# Mutating a nanobody against a putative acyl-CoA-binding protein

The target was the putative acyl-CoA-binding protein of *Hypsibius exemplaris*.

Target sequence: MSVEEQFKTSAEQVKKLKSSPSDTELLELYSLYKQATIGDVNTDRPGMLYLKEKAKWDAWNGRKGLGKEQAQELYVKKVKELVEKNGLA

Starting nanobody, numbered sequentially: QVQLQESGGGLVQPGGSLRLSCAASGFTSIFASMNWVRQAPEKGLEWVSAIENYNGKTYYKDSVKGRFTVSRDNAKNTLYLQMNSLKPEDAAQYYCAKWITIGDIPLSYRGQGTQVTVSS

The predicted pose of the binder on its target:
């Protein structure tokens, strides 16, 4: 199965996790997904009054330079870890 | 497993009051909103009220505004719905739901519900 097919399968599995990931795990998934689908961050960093959007941006920016296929591979790995830890519904 | 558990339902007369509770894990996530939804027999799910975790802002369906109040107790990881001036149309199975919206990964978790019956 190709990396892209594995990536799509992993994205569907996230929706079926029995328990919600932590905020840290959610940011890891978000940042890898954005890097895998868009690439490097392409927006300006939100101001400090936008706590939620700032956290998302900082996580995405931390992936800057990671290739899209590499981000897909890391996303697949992270989802497998969460499936093992949290279970699938 | 059991991540959300509702309680406090029962039988009341029209005009009466009930307070629903929802024990929840992961209650304080800044990416989550805590929601009350309900389902009457042979009807679909209807959204009732929400509280956004990161800012505490509350929202209500128009038909319950002024009668229902959503609140939370972070120390107890508990969501509440105070229902006053209950009407027959409020009778339903009430569910607590945690909605996580961060980018393109929407997650939804819901309990098994608690029954509210309104009859004269």
């Amino acid at each position: 199965m190709s990396v892209e097919e594995q990536f799509k399968t992993s994205a569907e599995q996230v929706k079926k996790l029995k328990s919600s990931p932590s905020d840290t795990e959610l940011l890891e998934l978000y940042s890898l997904y954005k890097q895998a689908t868009i690439g490097d961050v392409n927006t300006d960093r939100p101001g400090m009054l936008y706590l939620k959007e700032k956290a998302k941006w900082d996580a995405w920016n931390g992936r800057k330079g990671l290739g899209k296929e590499q981000a897909q591979e890391l996303y697949v790995k992270k989802v497998k870890e969460l499936v093992e830890k949290n279970g699938l519904a | 497993q059991v991540q959300l558990q509702e309680s406090g339902g029962g039988l009341v007369q029209p005009g009466g009051s009930l307070r629903l509770s929802c024990a929840a894990s992961g209650f304080t996530s800044i990416f989550a909103s805590m929601n009350w939804v309900r389902q009457a027999p042979e009807k679909g799910l209807e959204w009732v009220s929400a509280i956004e975790n990161y800012n505490g802002k509350t929202y209500y369906k128009d038909s319950v505004k002024g009668r229902f109040t959503v609140s939370r107790d972070n120390a107890k990881n508990t969501l509440y719905l105070q229902m006053n001036s209950l009407k027959p149309e409020d009778a339903a199975q009430y569910y607590c739901a945690k909605w996580i919206t961060i980018g393109d990964i929407p997650l939804s978790y819901r309990g098994q519900g608690t029954q509210v019956t309104v009859s004269s």

All structures and binding outcomes described here were computed, not measured.

## 1. Mutant S29V/G103W

The thing to know about S29V/G103W is that it was predicted to weaken binding greatly. In the starting binder, S29 in CDR1 hydrogen-bonded to target D23, while G103 in CDR3 grazed target Y30 and K56. The mutant could not be placed reliably on the target. Valine lacks serine's hydroxyl, and tryptophan may have been too bulky for the glycine site, so either mutation could have been responsible. The starting design remained the current lead.

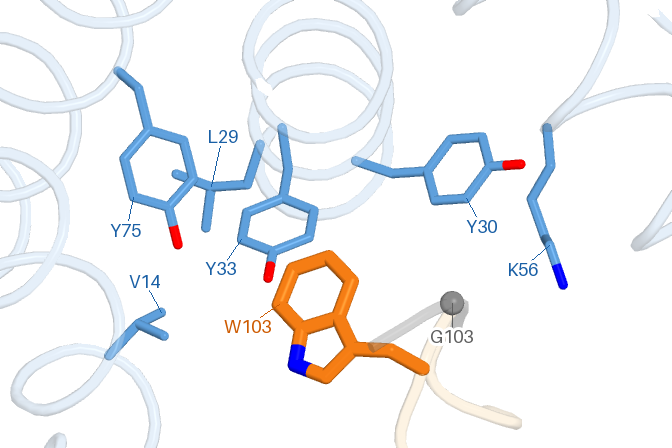
G103W, with the old residue in gray, the new one in orange and target residues, including Y30, Y33 and K56, in blue. These views use one predicted model apiece and draw its polar contacts as dashes; the discussion ignores those that don't recur across predictions.

## 2. Mutant D104E/I105L

For D104E/I105L, predicted affinity went up. In CDR3, D104 had only brushed target Y33, whereas the longer E104 packed against it. I105 had rested on target L29, but L105 lay against target V14 and K15. Binder I30 also gained contact with target K52. Longer reach and different branching plausibly suited this helical surface, although the two effects were not separated here. The double mutant became the current lead.

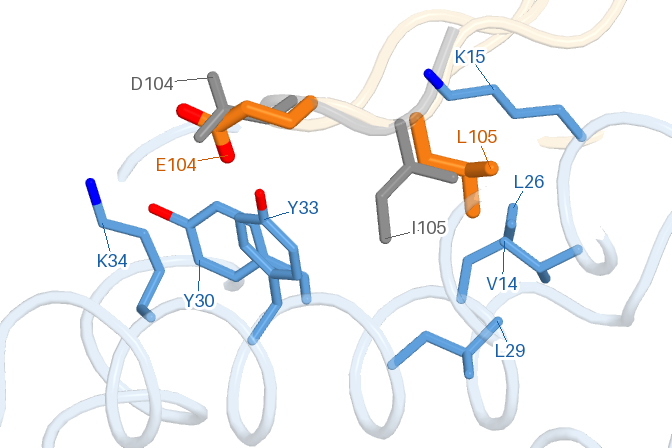
D104E/I105L beside target V14, K15, L29 and Y33.

## 3. Mutant Y54A

With Y54A, the binder was predicted to grip the target less well. The ring of Y54 in CDR2 had packed against target L51 and K52, while alanine made no lasting contact. Binder K98 also lost its hydrogen bond to target S20. New interactions, including a salt bridge from binder E52 to target K52, apparently did not compensate. Position 54 seemed to need a side chain that could reach the target, and the mutation was dropped.

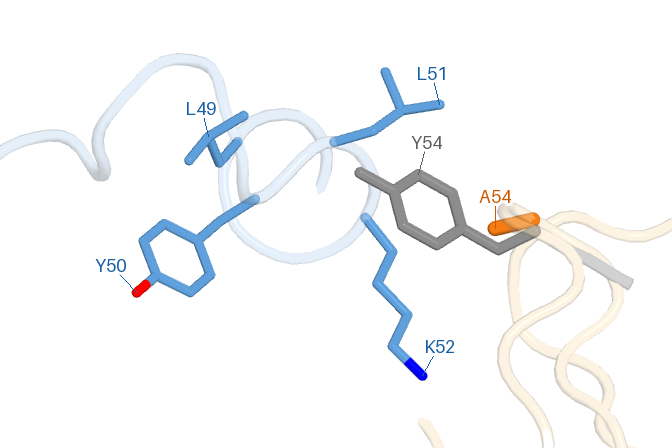
Y54A near target L49, Y50, L51 and K52.

## 4. Mutant Y54D

The Y54D variant was expected to bind about as strongly as the current lead. Aspartate replaced the ring's packing with a salt bridge to target K52. Elsewhere, binder V2 met target S19 and S20, while binder Q3 and I30 lost packing contacts. Charge pairing may have roughly repaid the loss of aromatic surface. The current lead was kept.

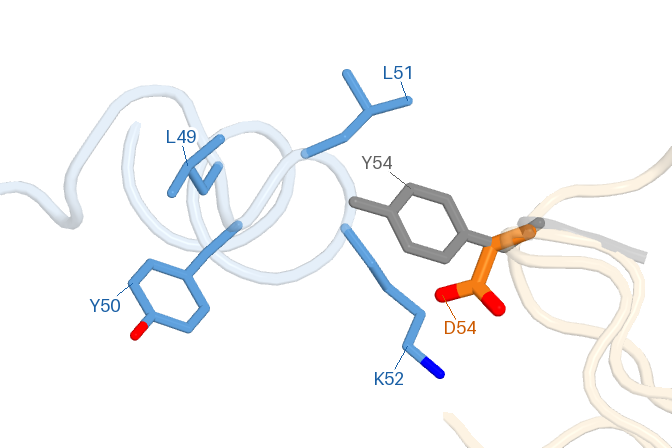
Y54D alongside target residues L49 through K52.

## 5. Mutant Y54D/L105I

Y54D/L105I amounted to a downgrade in modelled binding. Binder D54 again formed a salt bridge with target K52. In CDR3, I105 kept contact with target V14 but exchanged target K15 for L29. Because Y54D alone had been neutral, the return to isoleucine was the likely cause, suggesting that leucine's shape fitted better here. Neither mutation was retained.

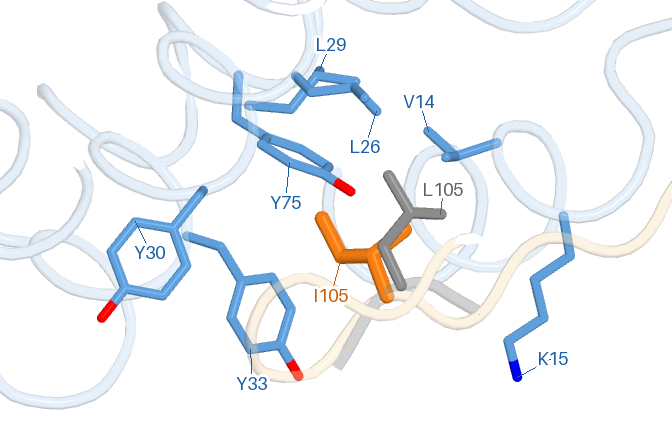
L105I among target V14, K15, L29 and their neighbours.

## 6. Mutant Y54H

Once Y54H was introduced, the predicted interaction strengthened slightly. The smaller ring still lay against target K52 but no longer against L51, and binder P106 gained contact with target K15. Together with the alanine and aspartate results, this suggested that reaching K52 mattered more than covering L51. The mutant became the current lead, carrying Y54H/D104E/I105L.

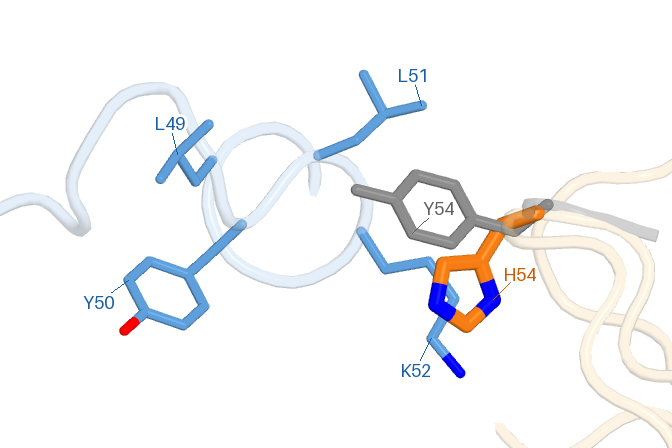
Y54H with target L49, Y50, L51 and K52.

## 7. Mutant H54D/S108D

The main point about H54D/S108D is that it sharply weakened the computed interaction. H54 had packed against target K52, whereas S108 in CDR3 had no stable target contact. No dependable binding pose emerged for the mutant. Aspartate had been tolerated at position 54 in mutant 4, so suspicion fell on S108D or the combination, though the contacts did not explain the loss. The current lead was unchanged.

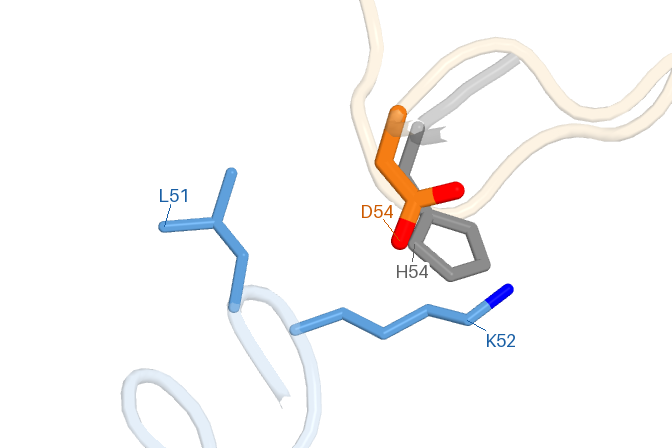
H54D next to target L51 and K52.

## 8. Mutant I30D/F31D

For I30D/F31D, predicted affinity fell steeply. In CDR1, I30 had hydrogen-bonded through its backbone to target D23, and F31 had nestled among target D23, L26, L27, K52 and K56. The mutant's placement was uncertain. Losing the ring probably uncovered the target leucines, and the new carboxylates may have repelled D23, but the mutations could not be judged individually. Both were discarded.

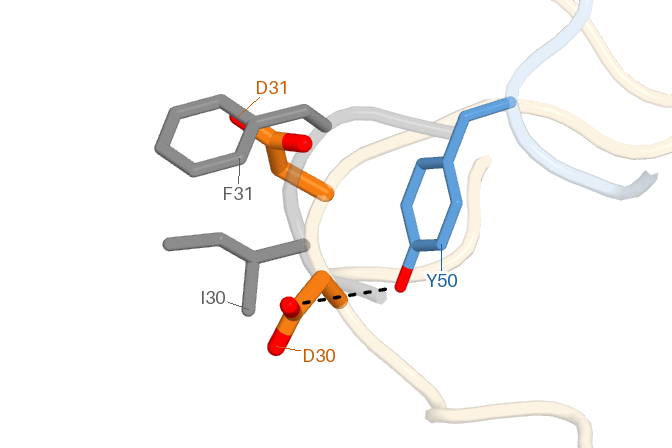
I30D/F31D near target Y50, with the old binder superimposed on the new pose.

## 9. Mutant I30E/I102E/G103L

With I30E/I102E/G103L, the binder's modelled grip was far worse. I102 in CDR3 had sat against target L26, L27, Y30 and K56, and the mutant had no well-defined pose. Glutamate at 102 would bring charge onto a largely hydrophobic patch, glutamate at 30 would lie near target D23, and leucine at 103 might crowd target Y30 and K56. Any of these could have contributed, and none was carried forward.

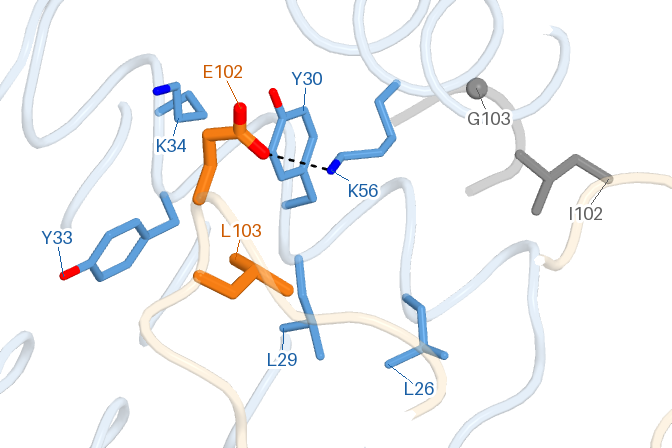
I102E/G103L near target L26, Y30, Y33 and K56, with the old binder overlaid on the new pose.

## 10. Mutant S29N/I102V

The S29N/I102V variant was predicted to bind less strongly. Binder N29 preserved the hydrogen bond to target D23 and added one to the backbone of target P21. The shorter V102, however, no longer reached target L27. Binder L105 and P106 also lost their packing against target K15, and binder Y109 lost a hydrogen bond to the backbone of target S20. Poorer hydrophobic filling was a plausible cause, although S29N could not be cleared. The current lead stood.

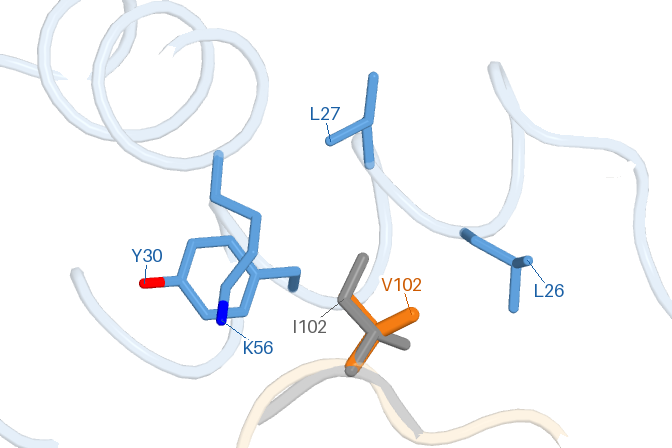
I102V with target L26, L27, Y30 and K56.

## 11. Mutant I100H

I100H represented a large downgrade in predicted binding. I100 in CDR3 had packed against target L26, and with histidine there the complex could not be modelled with confidence. This single mutation showed how sensitive the position was, probably because a flat, polar ring substitutes poorly for an aliphatic side chain against leucine. Isoleucine was retained.

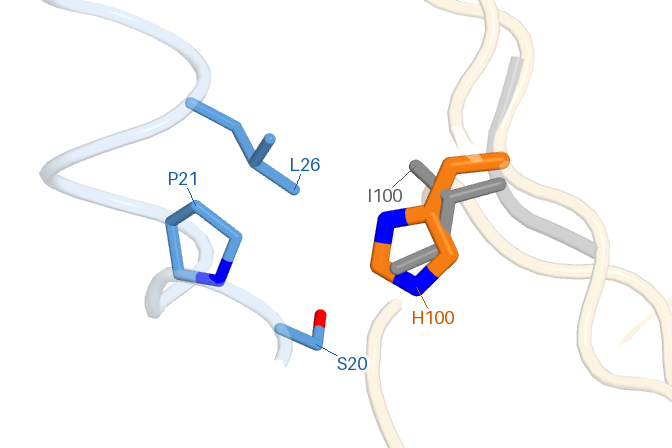
I100H beside target S20, P21 and L26.

## 12. Mutant S29N/K98L

Once S29N/K98L was introduced, the computed interaction weakened greatly. Binder S29 had hydrogen-bonded to target D23, and K98 in CDR3 to S20 in a target loop. No reliable pose remained. Since N29 had kept its bond to D23 in mutant 10, the likelier cause was K98L, which removed both a charge and a hydrogen-bond donor. The pair was rejected.

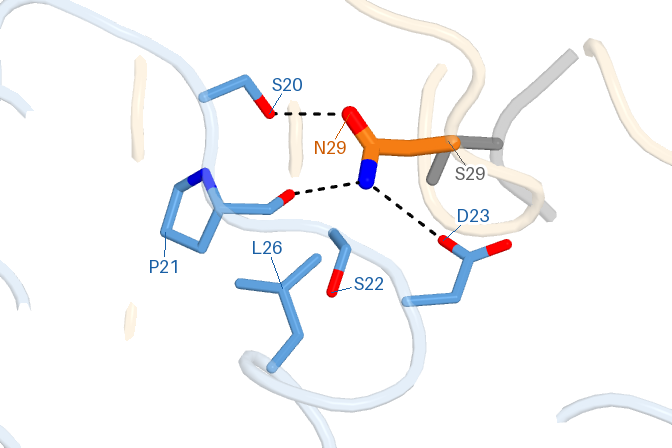
S29N near target S20, P21, S22 and D23.

## 13. Mutant L107E

The thing to note about L107E is that it severely weakened predicted binding. L107 in CDR3 had lain against target K15 and P21, and the mutant found no convincing position on the target. A nearby lysine evidently did not guarantee a useful salt bridge. Leucine had probably been using the nonpolar stem of K15 and the proline ring, surfaces ill suited to a carboxylate. The current lead kept L107.

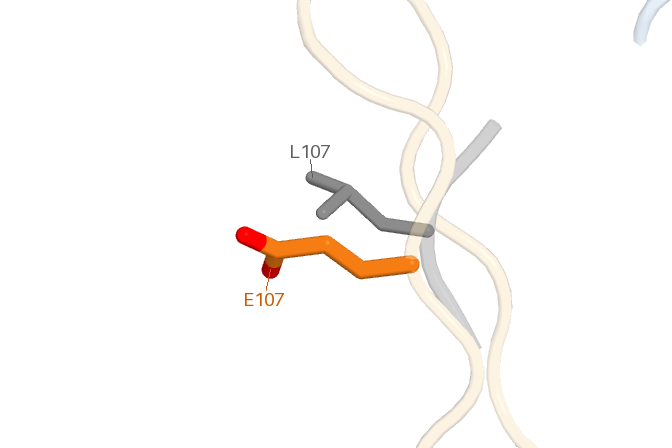
L107E, with the old binder laid over the new pose and no target residue close enough to draw.

## 14. Mutant H54D/T101S/P106A

For H54D/T101S/P106A, predicted affinity rose. Binder D54 maintained packing against target K52 and added a salt bridge to it. In CDR3, neither T101 nor S101 touched the target consistently, and A106 gave up proline's contact with target K15. The salt bridge may have helped, but aspartate had only matched tyrosine in mutant 4. The CDR3 mutations might have let the loop settle differently, and the contacts could not assign the credit. All three were kept.

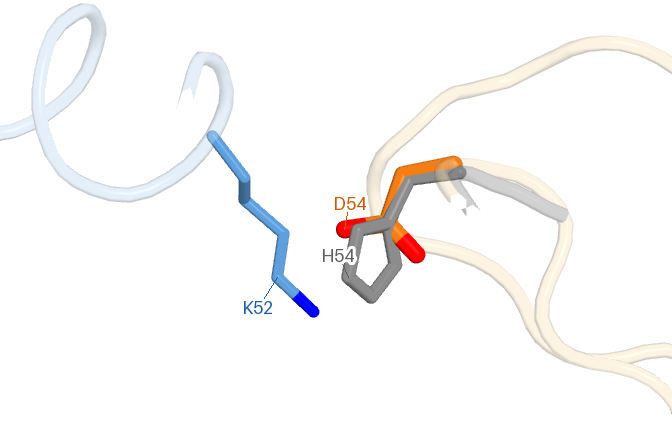
H54D beside target K52.

## The final design and what the target favors

The best design carried Y54D/T101S/D104E/I105L/P106A relative to the start. It was predicted to bind far better than the starting nanobody, with a confidently modelled interface.

Final sequence: QVQLQESGGGLVQPGGSLRLSCAASGFTSIFASMNWVRQAPEKGLEWVSAIENDNGKTYYKDSVKGRFTVSRDNAKNTLYLQMNSLKPEDAAQYYCAKWISIGELALSYRGQGTQVTVSS

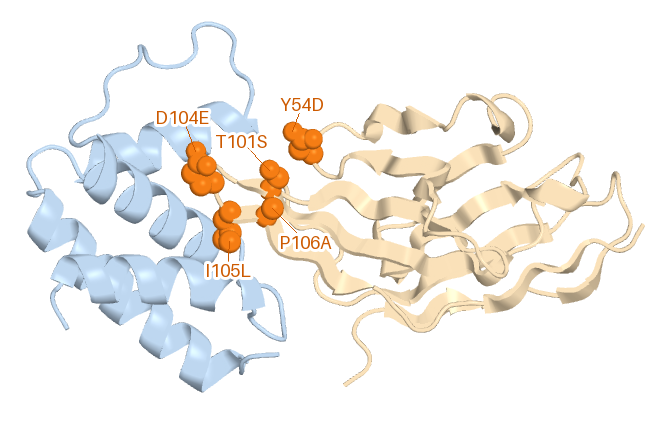
The final complex, with the target in pale blue, the binder in pale orange and side chains that differ from the start as orange spheres.

The predictions favored hydrophobic cover for the target's helical patch at L26, L27 and Y30, supplied by the binder's aromatic F31 and aliphatic I100 and I102. Beside it, they favored leucines at binder positions 105 and 107, near target V14 and K15, with binder E104 reaching target Y33.

Polar contacts surrounded this core. Binder S29 and the I30 backbone bonded to target D23, binder K98 to target S20, and binder Y109 to the target backbone at L17 and S19. Binder position 54 did best with a side chain that engaged target K52, through either a ring or a carboxylate.

The predictions disfavored histidine at binder position 100, glutamate at 107, alanine at 54 and probably isoleucine at 105. Less directly, because the mutations came in groups, they argued against acidic residues at 30, 31, 102 and 108, bulk at 103, a shorter side chain at 102, and loss of hydrogen bonding at 29 or 98.